Designing a nanobody against an Actinomycetospora STAS domain protein

The surface covered by this nanobody belonged to a STAS domain-containing protein from an unclassified Actinomycetospora. It combined helices carrying leucine, methionine and arginine side chains with loops offering a phenylalanine and several aspartates. All structures and binding effects described here were computed, not measured.

Target sequence: MTAPGDSAPSETSDGLRVTRSWESDRLVLVLRGDLDMDTLAIAQQEVTAAEGQAPPVLVLDLSQLAFVDSSGVRLVLLAQQEADDTSRRFAVRLGHGSTRRLFDMLGITARLEVLDDGEVSSP

Starting nanobody: QVQLVESGGGLVQPGGRLRLSCAASGFEVEDFVNQWYRQSPGTERELVAAIGSSGGSTDYGDSVKGRFTISRDNAKTTVYLEMNSLKPEDTATYYCSAFNIRDSYWGRGTQVTVSS

Co-folded model of the target and the binder:
Amino acid sequence: MTAPGDSAPSETSDGLRVTRSWESDRLVLVLRGDLDMDTLAIAQQEVTAAEGQAPPVLVLDLSQLAFVDSSGVRLVLLAQQEADDTSRRFAVRLGHGSTRRLFDMLGITARLEVLDDGEVSSP
Amino acid sequence: QVQLVESGGGLVQPGGRLRLSCAASGFEVEDFVNQWYRQSPGTERELVAAIGSSGGSTDYGDSVKGRFTISRDNAKTTVYLEMNSLKPEDTATYYCSAFNIRDSYWGRGTQVTVSS
């Protein structure tokens, strides 16, 4: 194992992949794999780059994540705050799996604009 | 110092049972969701079970529903995973976690191996 505070990198099967695409006026980031302390920098870099494009709507699609911890949850909340600070819309897709259930259990789903099932993105 | 320590893993035959424990120390359990995840080599982590801060809501991965039960003893700050009817595909490292919107903690995992 690596030093305390680190996990071994997941360079093949359990890291994080982020794909970006435009859906009309919405810039959509689809996150796949693990969103945690080990992969947070990758996610933050992609979110920051997307915010730099100043899209009218930024969408984080979390419906295909295998794992998310509180650092990932905080990244989502900070992205909401950035959108609020810049008068842009921010929304998420949570899907119907473990990510949605975690957000519900944490009591934060109502604080976010959650896109419904008919809007599950395909990158 | 905040700590989550898993125990109870080991080698067991198919059809057997195990109980995993996750002892928490150094933090208040208020507002925490506790989870068990597992990972086999070459796969992504899979949610096994979760229990809300009040203990009233639970969630299970599809592959373990009806066989595994998560519970929590707030007085002992310990989360349990009761594992019944174990199968070879349950072989994995099992991780305990505790999350709220401010903080997250996880253990280093305990190995469960199910084989003849």
């Amino acid at each position: 194992m690596t030093a305390p505070g680190d996990s071994a990198p997941s360079e093949t099967s359990d890291g994080l992949r982020v794909t970006r695409s435009w859906e009309s006026d919405r810039l959509v980031l689809v996150l796949r794999g693990d969103l945690d302390m080990d992969t947070l920098a990758i996610a933050q870099q992609e979110v920051t780059a997307a915010e730099g494009q100043a899209p009218p709507v930024l969408v984080l699609d979390l419906s295909q994540l295998a794992f998310v911890d509180s650092s990932g949850v905080r990244l989502v909340l900070l992205a909401q705050q950035e959108a609020d600070d810049t008068s842009r819309r921010f929304a998420v897709r949570l899907g119907h799996g473990s990510t949605r259930r975690l957000f519900d259990m944490l009591g934060i789903t109502a604080r976010l604009e959650v896109l419904d099932d008919g809007e599950v993105s395909s990158p | 110092q905040v700590q989550l320590v898993e125990s109870g893993g080991g080698l067991v035959q198919p059809g057997g049972r195990l109980r995993l424990s996750c002892a928490a120390s150094g933090f208040e359990v208020e507002d925490f969701v506790n989870q068990w995840y597992r990972q086999s080599p070459g796969t992504e982590r899979e949610l096994v079970a979760a229990i809300g801060s009040s203990g009233g809501s639970t969630d299970y991965g599809d592959s373990v529903k009806g066989r595994f039960t998560i519970s929590r003893d707030n007085a002992k700050t310990t989360v349990y995973l009761e594992m019944n009817s174990l199968k070879p595909e349950d072989t994995a490292t099992y991780y305990c976690s505790a999350f709220n919107i401010r903080d997250s903690y996880w253990g280093r995992g305990t190995q469960v191996t199910v084989s003849s």

Numbering runs sequentially along each chain, not by an antibody scheme, and every edit was made to the binder.

At the start, the binder's Val33 (CDR1) rested on target Met105 and Leu106. In CDR2, Ala50 also met target Met105, and Asp59 formed a salt bridge with target Arg101. From the framework, Tyr37 and Arg45 lay against target Phe67, Arg45 paired with target Asp34 and Asp36, and Leu47 touched target Ser98. In CDR3, Phe99 contacted target Asp69, Ser70 and Leu102, the Arg102 backbone hydrogen-bonded to target Arg74, and Ser104 bonded to target Ser70.

1. Valine in place of Phe99 in CDR3 was predicted to boost binding. Where the ring had reached target Asp69, Ser70 and Leu102, valine met only Ser70 in this model, while binder Trp106 gained contact with target Phe67. The smaller side chain may have let the neighboring framework settle closer. This became the working design.

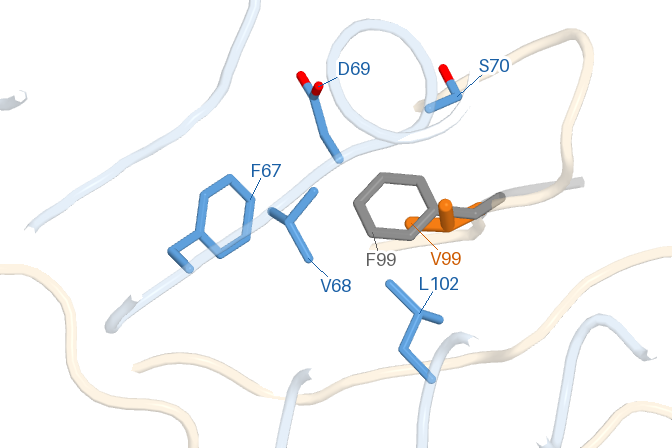
Valine in place of Phe99 near target Phe67, Asp69, Ser70 and Leu102, with the old side chain gray, the new one orange and target residues blue. The close-ups each come from a single predicted structure, whose polar contacts are dashed; the text follows the consensus of the predictions, so the two can differ.

2. Aspartate in place of Ser57 (CDR2) and threonine in place of Ser104 (CDR3) were together computed to be favorable, and both were kept. Position 57 only grazed target Met105, before and after. Threonine preserved serine's hydrogen bonds to target Ser70 and added contact with target Asp69, plausibly through its extra methyl group, although neither edit was tested alone.

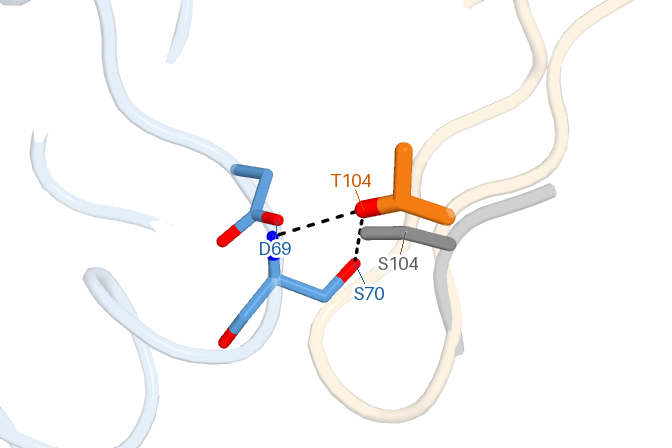
Threonine in place of Ser104, beside target Asp69 and Ser70.

3. With glutamine in place of Val33, methionine in place of Asp59 and aspartate in place of Arg102, the modelled interaction got much weaker. No reliable pose emerged. In the working design, Val33 sat among target Leu102, Met105 and Leu106, Asp59 paired with target Arg101, and the Arg102 backbone bonded to target Arg74. Putting an amide on a hydrophobic patch and removing a complementary charge could both have hurt.

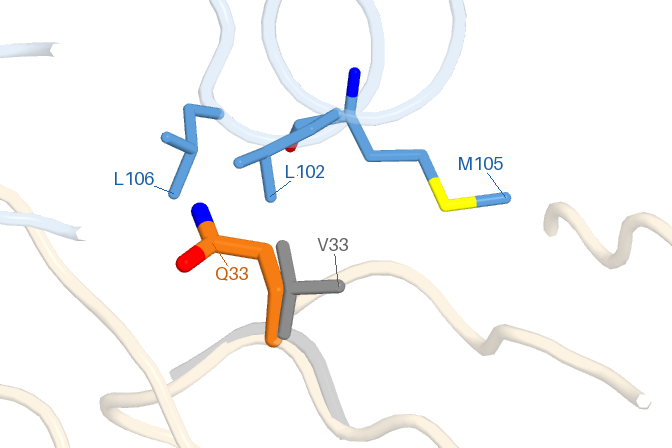
Glutamine in place of Val33, overlaid on the earlier pose with target Leu102, Met105 and Leu106.

4. A design with glycine in place of Asp57, tyrosine in place of Val99 and isoleucine in place of Asp103 was far inferior by the score. It could not be placed on the target with confidence. Previously, Asp57 had skimmed target Met105, Val99 had touched target Leu102, and the Asp103 backbone had bonded to target Ser70. Renewed bulk at position 99 was a reasonable suspect given the first design, but the other edits could have contributed.

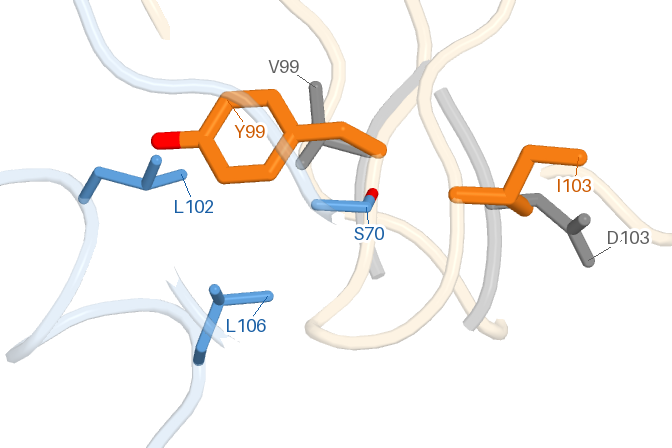
Tyrosine in place of Val99 and isoleucine in place of Asp103, overlaid on the earlier pose with target Ser70, Leu102 and Leu106.

5. Proline in place of Ile101 in CDR3 was predicted to be deleterious. It retained isoleucine's contact with target Val73 but lost the backbone hydrogen bond to target Arg74. Proline's ring restricts the main chain, so it may have distorted the loop while offering no new packing in return. The working design stayed unchanged.

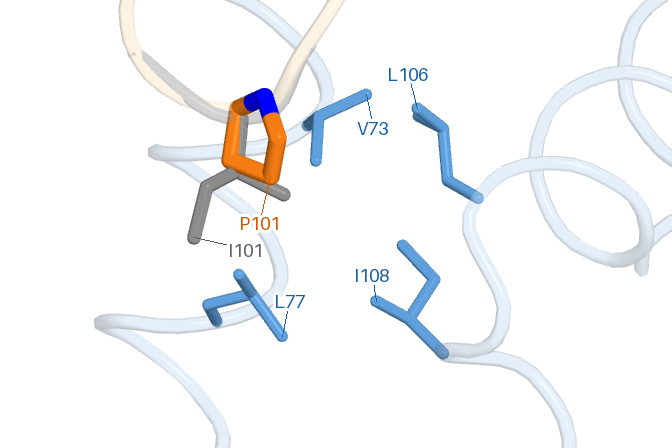
Proline in place of Ile101, near target Val73, Leu77, Leu106 and Ile108.

6. Proline in place of Ile51, aspartate in place of Ser53 and isoleucine in place of Arg102 were predicted to diminish binding greatly. Both CDR2 positions remained at the fringe of target Met105, and position 102 kept its backbone bond to target Arg74. Binder Ile101 gained contact with that arginine, but binder Ala50 came away from target Met105. Proline may have disturbed the strand carrying Ala50, though these modest changes hardly explained so large a drop.

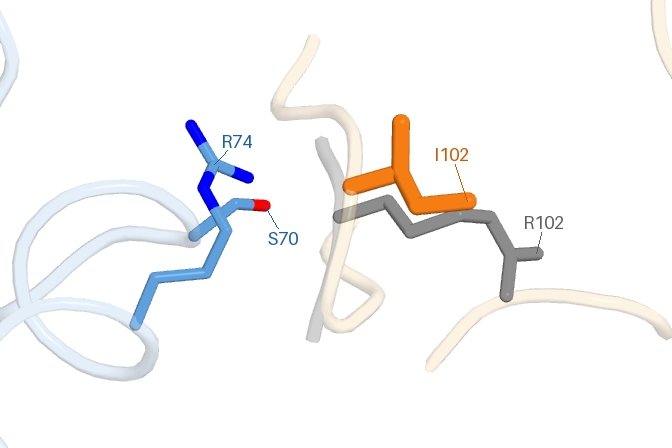
Isoleucine in place of Arg102 near target Ser70 and Arg74, with the old binder overlaid on the new pose.

7. Aspartate in place of Asn100 with asparagine in place of Thr104 was computed to be unfavorable. Position 100 lost its backbone bond to target Ser70. Asn104 still lay against target Asp69, but of threonine's bonds to target Ser70 it kept only that from its own backbone. Binder Val99 picked up contact with the serine, apparently too little to offset the thinner hydrogen bonding.

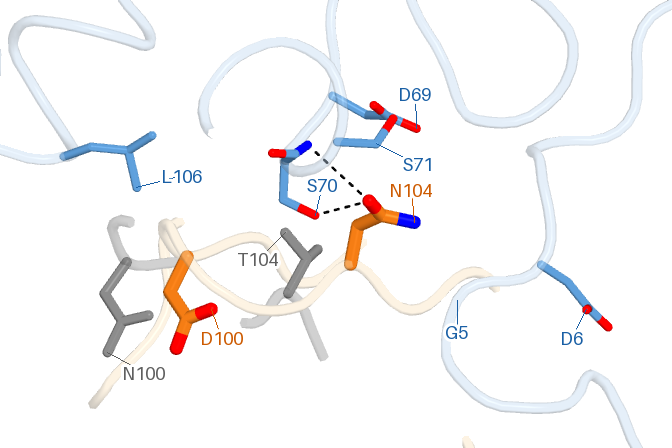
Asparagine in place of Thr104 and aspartate in place of Asn100, around target Asp69, Ser70, Ser71 and Leu106.

8. Tryptophan in place of Val33, tyrosine in place of Asp57 and phenylalanine in place of Asp103 were predicted to be strongly deleterious. The pose was too uncertain to assign new contacts. Valine had fitted against target Leu102, Met105 and Leu106, where an indole may simply have been too big. The aspartates had only brushed target Met105 and made a backbone bond to target Ser70, respectively, but their replacement could also have mattered.

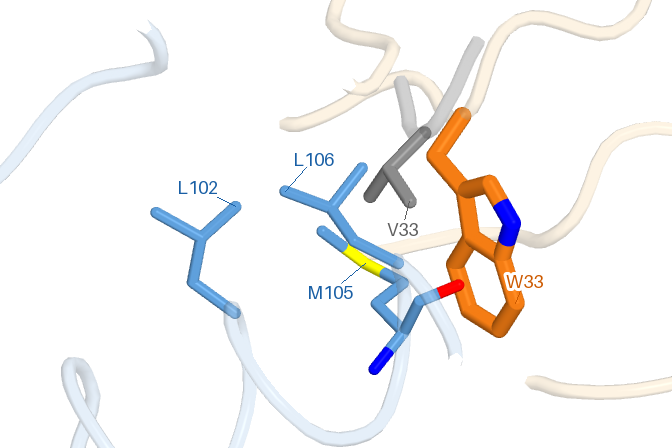
Tryptophan in place of Val33, facing target Leu102, Met105 and Leu106.

9. With alanine in place of Asp57, tyrosine in place of Arg102 and aspartate in place of Thr104, the modelled interaction got weaker. Position 57 stayed marginal, Tyr102 lost the backbone bond to target Arg74, and Asp104 brought a negative charge close to target Asp69. Binder Asn100 and Asp103 lost their backbone bonds to target Ser70, although binder Val99 gained contact there. Charge repulsion may have helped unsettle the loop.

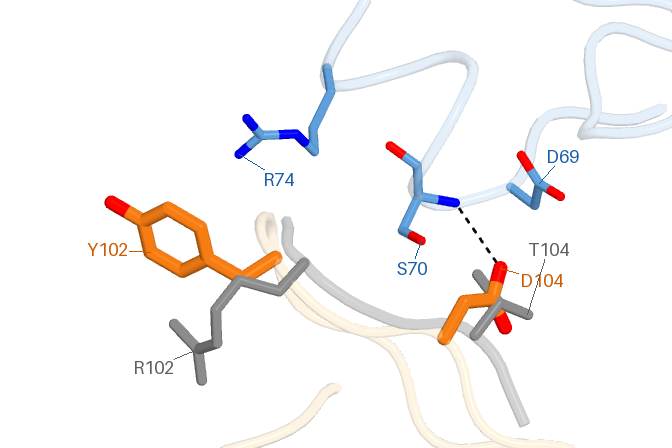
Aspartate in place of Thr104 and tyrosine in place of Arg102, with target Asp69, Ser70 and Arg74.

10. Leucine in place of Ser53, serine in place of Gly56 and asparagine in place of Asp103 gave a design that was superior by the score. The contacts did not show why: position 53 still grazed target Met105, position 56 had no consistent partner, and position 103 kept its backbone bond to target Ser70. All three edits entered the working design.

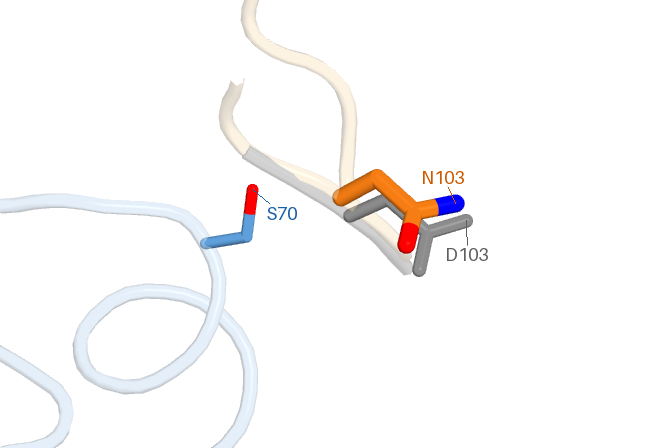
Asparagine in place of Asp103, next to target Ser70.

11. Aspartate in place of Ser54, tryptophan in place of Ile101 and phenylalanine in place of Arg102 were predicted to boost binding. The pose shifted, and Trp101 spread across target Val73, Leu77, Leu106, Ile108 and Arg111, hydrogen-bonding to the backbone of that Leu106. Binder positions 101 and 102 gave up their backbone bonds to target Arg74, as did Asn100 and Asn103 to target Ser70, and binder Leu47 left target Ser98. Since Asp54 had no regular contact and Phe102 scarcely reached target Ser70, burial of the indole was a plausible compensation, though it was not isolated. All three edits were carried forward.

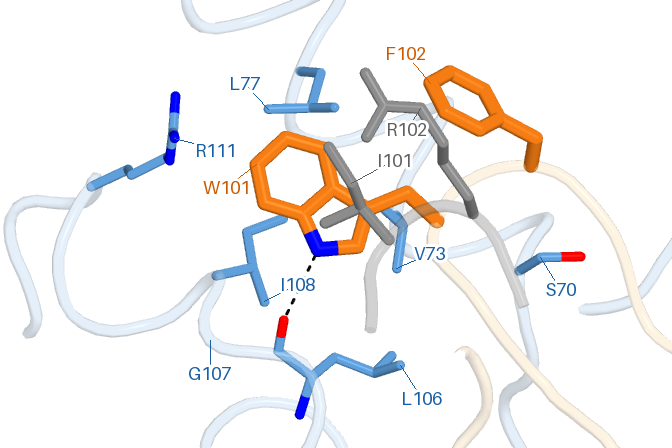
Tryptophan in place of Ile101 and phenylalanine in place of Arg102, with target Ser70, Val73, Leu77, Leu106, Ile108 and Arg111.

12. Glutamate in place of Asp57, asparagine in place of Thr104 and aspartate in place of Tyr105 were computed to be highly unfavorable. By now Asp57 formed a salt bridge with target Arg101 and leaned on target Met105. The longer glutamate lost the bridge and most of that packing despite having the same charge. Asn104 hydrogen-bonded to target Asp69 and Ser70 but lacked threonine's bonds involving either backbone, while binder position 105 remained without a stable partner.

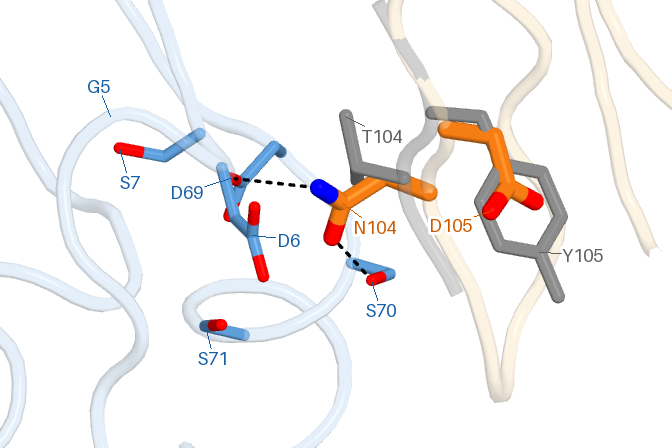
Asparagine in place of Thr104 and aspartate in place of Tyr105, near target Asp6, Asp69, Ser70 and Ser71.

13. Tyrosine in place of Asn103 was predicted to be roughly neutral. Either residue made only glancing contact with target Ser70, suggesting that this CDR3 side chain had little to do at the interface. The working design kept asparagine.

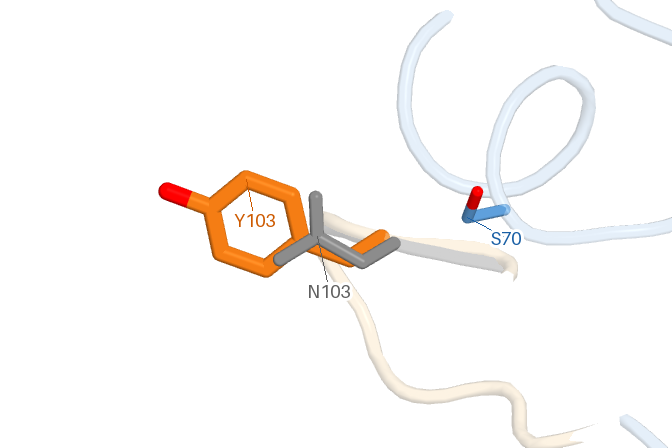
Tyrosine in place of Asn103, beside target Ser70.

14. Lysine in place of Thr104 was predicted to diminish binding sharply, leaving no dependable pose. A positive charge might seem a natural partner for target Asp69, but threonine had nestled against that residue while hydrogen-bonding to target Ser70. A long, flexible lysine probably could not reproduce such close geometry.

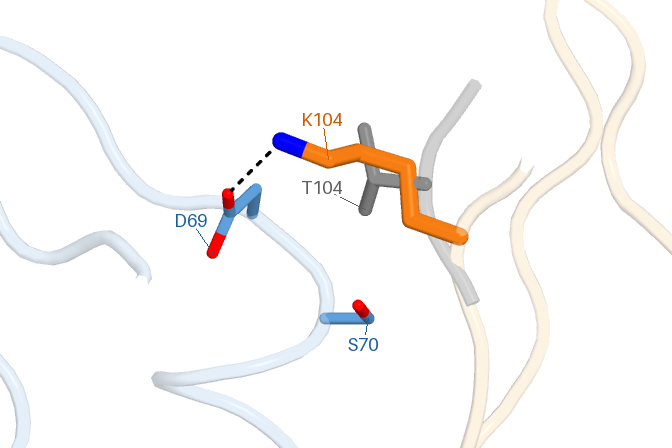
Lysine in place of Thr104, with target Asp69 and Ser70.

15. Serine in place of Thr58 and proline in place of Thr104 made a design far inferior by the score. Its placement was uncertain. Thr58 had bonded to target Arg101 through its backbone, which serine could in principle also do. Proline has neither a hydroxyl nor a backbone NH to offer target Ser70, making it the likelier cause.

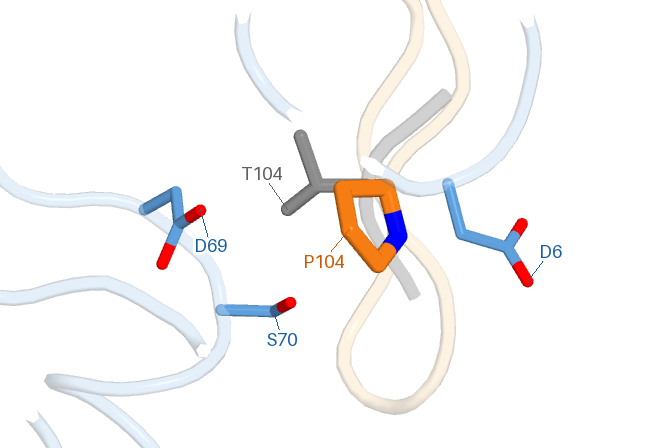
Proline in place of Thr104, overlaid on the earlier pose with target Asp6, Asp69 and Ser70.

16. With valine in place of Leu53, histidine in place of Asn103 and tyrosine in place of Thr104, the modelled interaction got far weaker, and no convincing pose was found. Leu53 had only skirted target Met105 and Leu106, and Asn103 target Ser70. Suspicion therefore fell mainly on tyrosine, whose hydroxyl sits much farther from the backbone than threonine's.

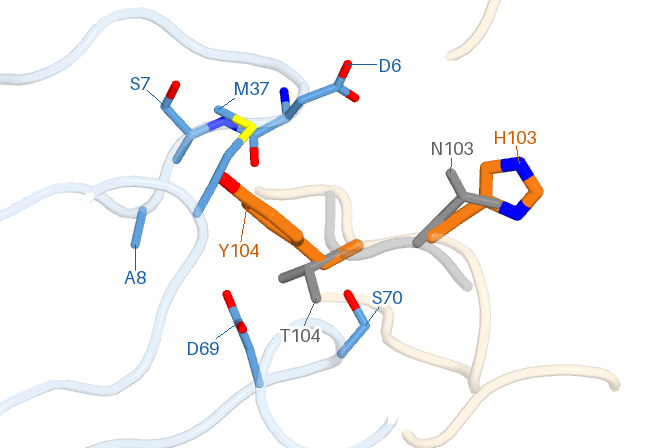
Tyrosine in place of Thr104 and histidine in place of Asn103, overlaid on the earlier pose with target Met37, Asp69 and Ser70.

17. Threonine in place of Asp59 and phenylalanine in place of Trp101 were predicted to be severely deleterious. Threonine touched target Arg101 and Met105 but could not form the salt bridge. Phenylalanine held target Val73 and Leu77 while losing target Leu106, Ile108 and Arg111, along with tryptophan's hydrogen bond. Backbone bonds from CDR3 to target Arg74 and Ser70 returned, seemingly without covering those losses, and neither edit was kept.

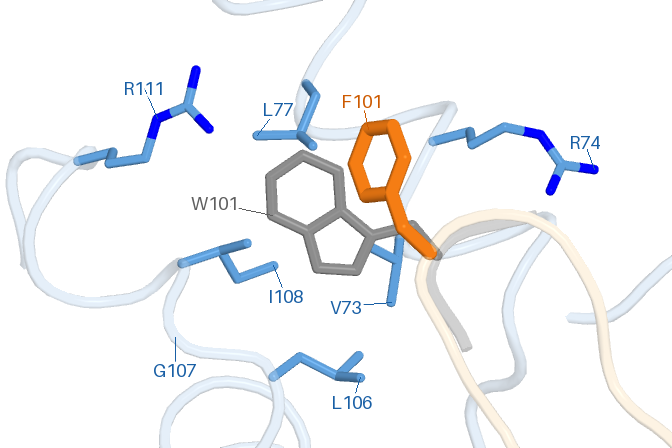
Phenylalanine in place of Trp101, among target Val73, Arg74, Leu77, Leu106, Ile108 and Arg111.

The best design overall was design 11, far superior to the start by the score and with a confidently predicted interface. Its edits gave it Leu53, Asp54, Ser56 and Asp57 in CDR2, and Val99, Trp101, Phe102, Asn103 and Thr104 in CDR3.

Final nanobody: QVQLVESGGGLVQPGGRLRLSCAASGFEVEDFVNQWYRQSPGTERELVAAIGLDGSDTDYGDSVKGRFTISRDNAKTTVYLEMNSLKPEDTATYYCSAVNWFNTYWGRGTQVTVSS

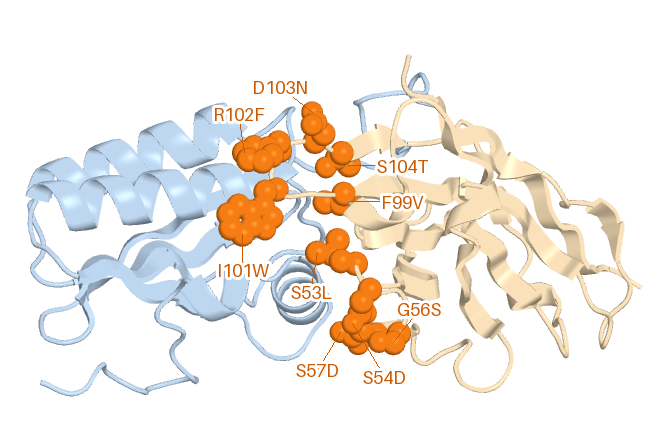
The whole final complex, with the target pale blue, the binder pale orange and side chains that differ from the start as orange spheres.

For this target, the predictions favored hydrophobic coverage of the helices with closely fitted polar contacts alongside. The binder's Trp101 suited the patch around target Val73, Leu77 and Leu106, while its small Val33 and Ala50 covered target Met105. Short acidic side chains at binder positions 57 and 59 paired with target Arg101. At target Asp69 and Ser70, the preference was for a compact valine at binder position 99 and a hydrogen-bonding threonine at 104. The unedited framework contributed too: Tyr37, Arg45 and Trp106 met target Phe67, Arg45 paired with target Asp34, and Thr43, Tyr95 and Trp106 engaged the target's N-terminal loop.

The clearest things to avoid, judging by predictions for single edits, were lysine at binder position 104, proline at 101 and phenylalanine at 99. Every other design that replaced Thr104 also fared worse in the predictions, as did those with a polar or bulky residue at 33 or without the acid at 59, although each of these carried additional edits.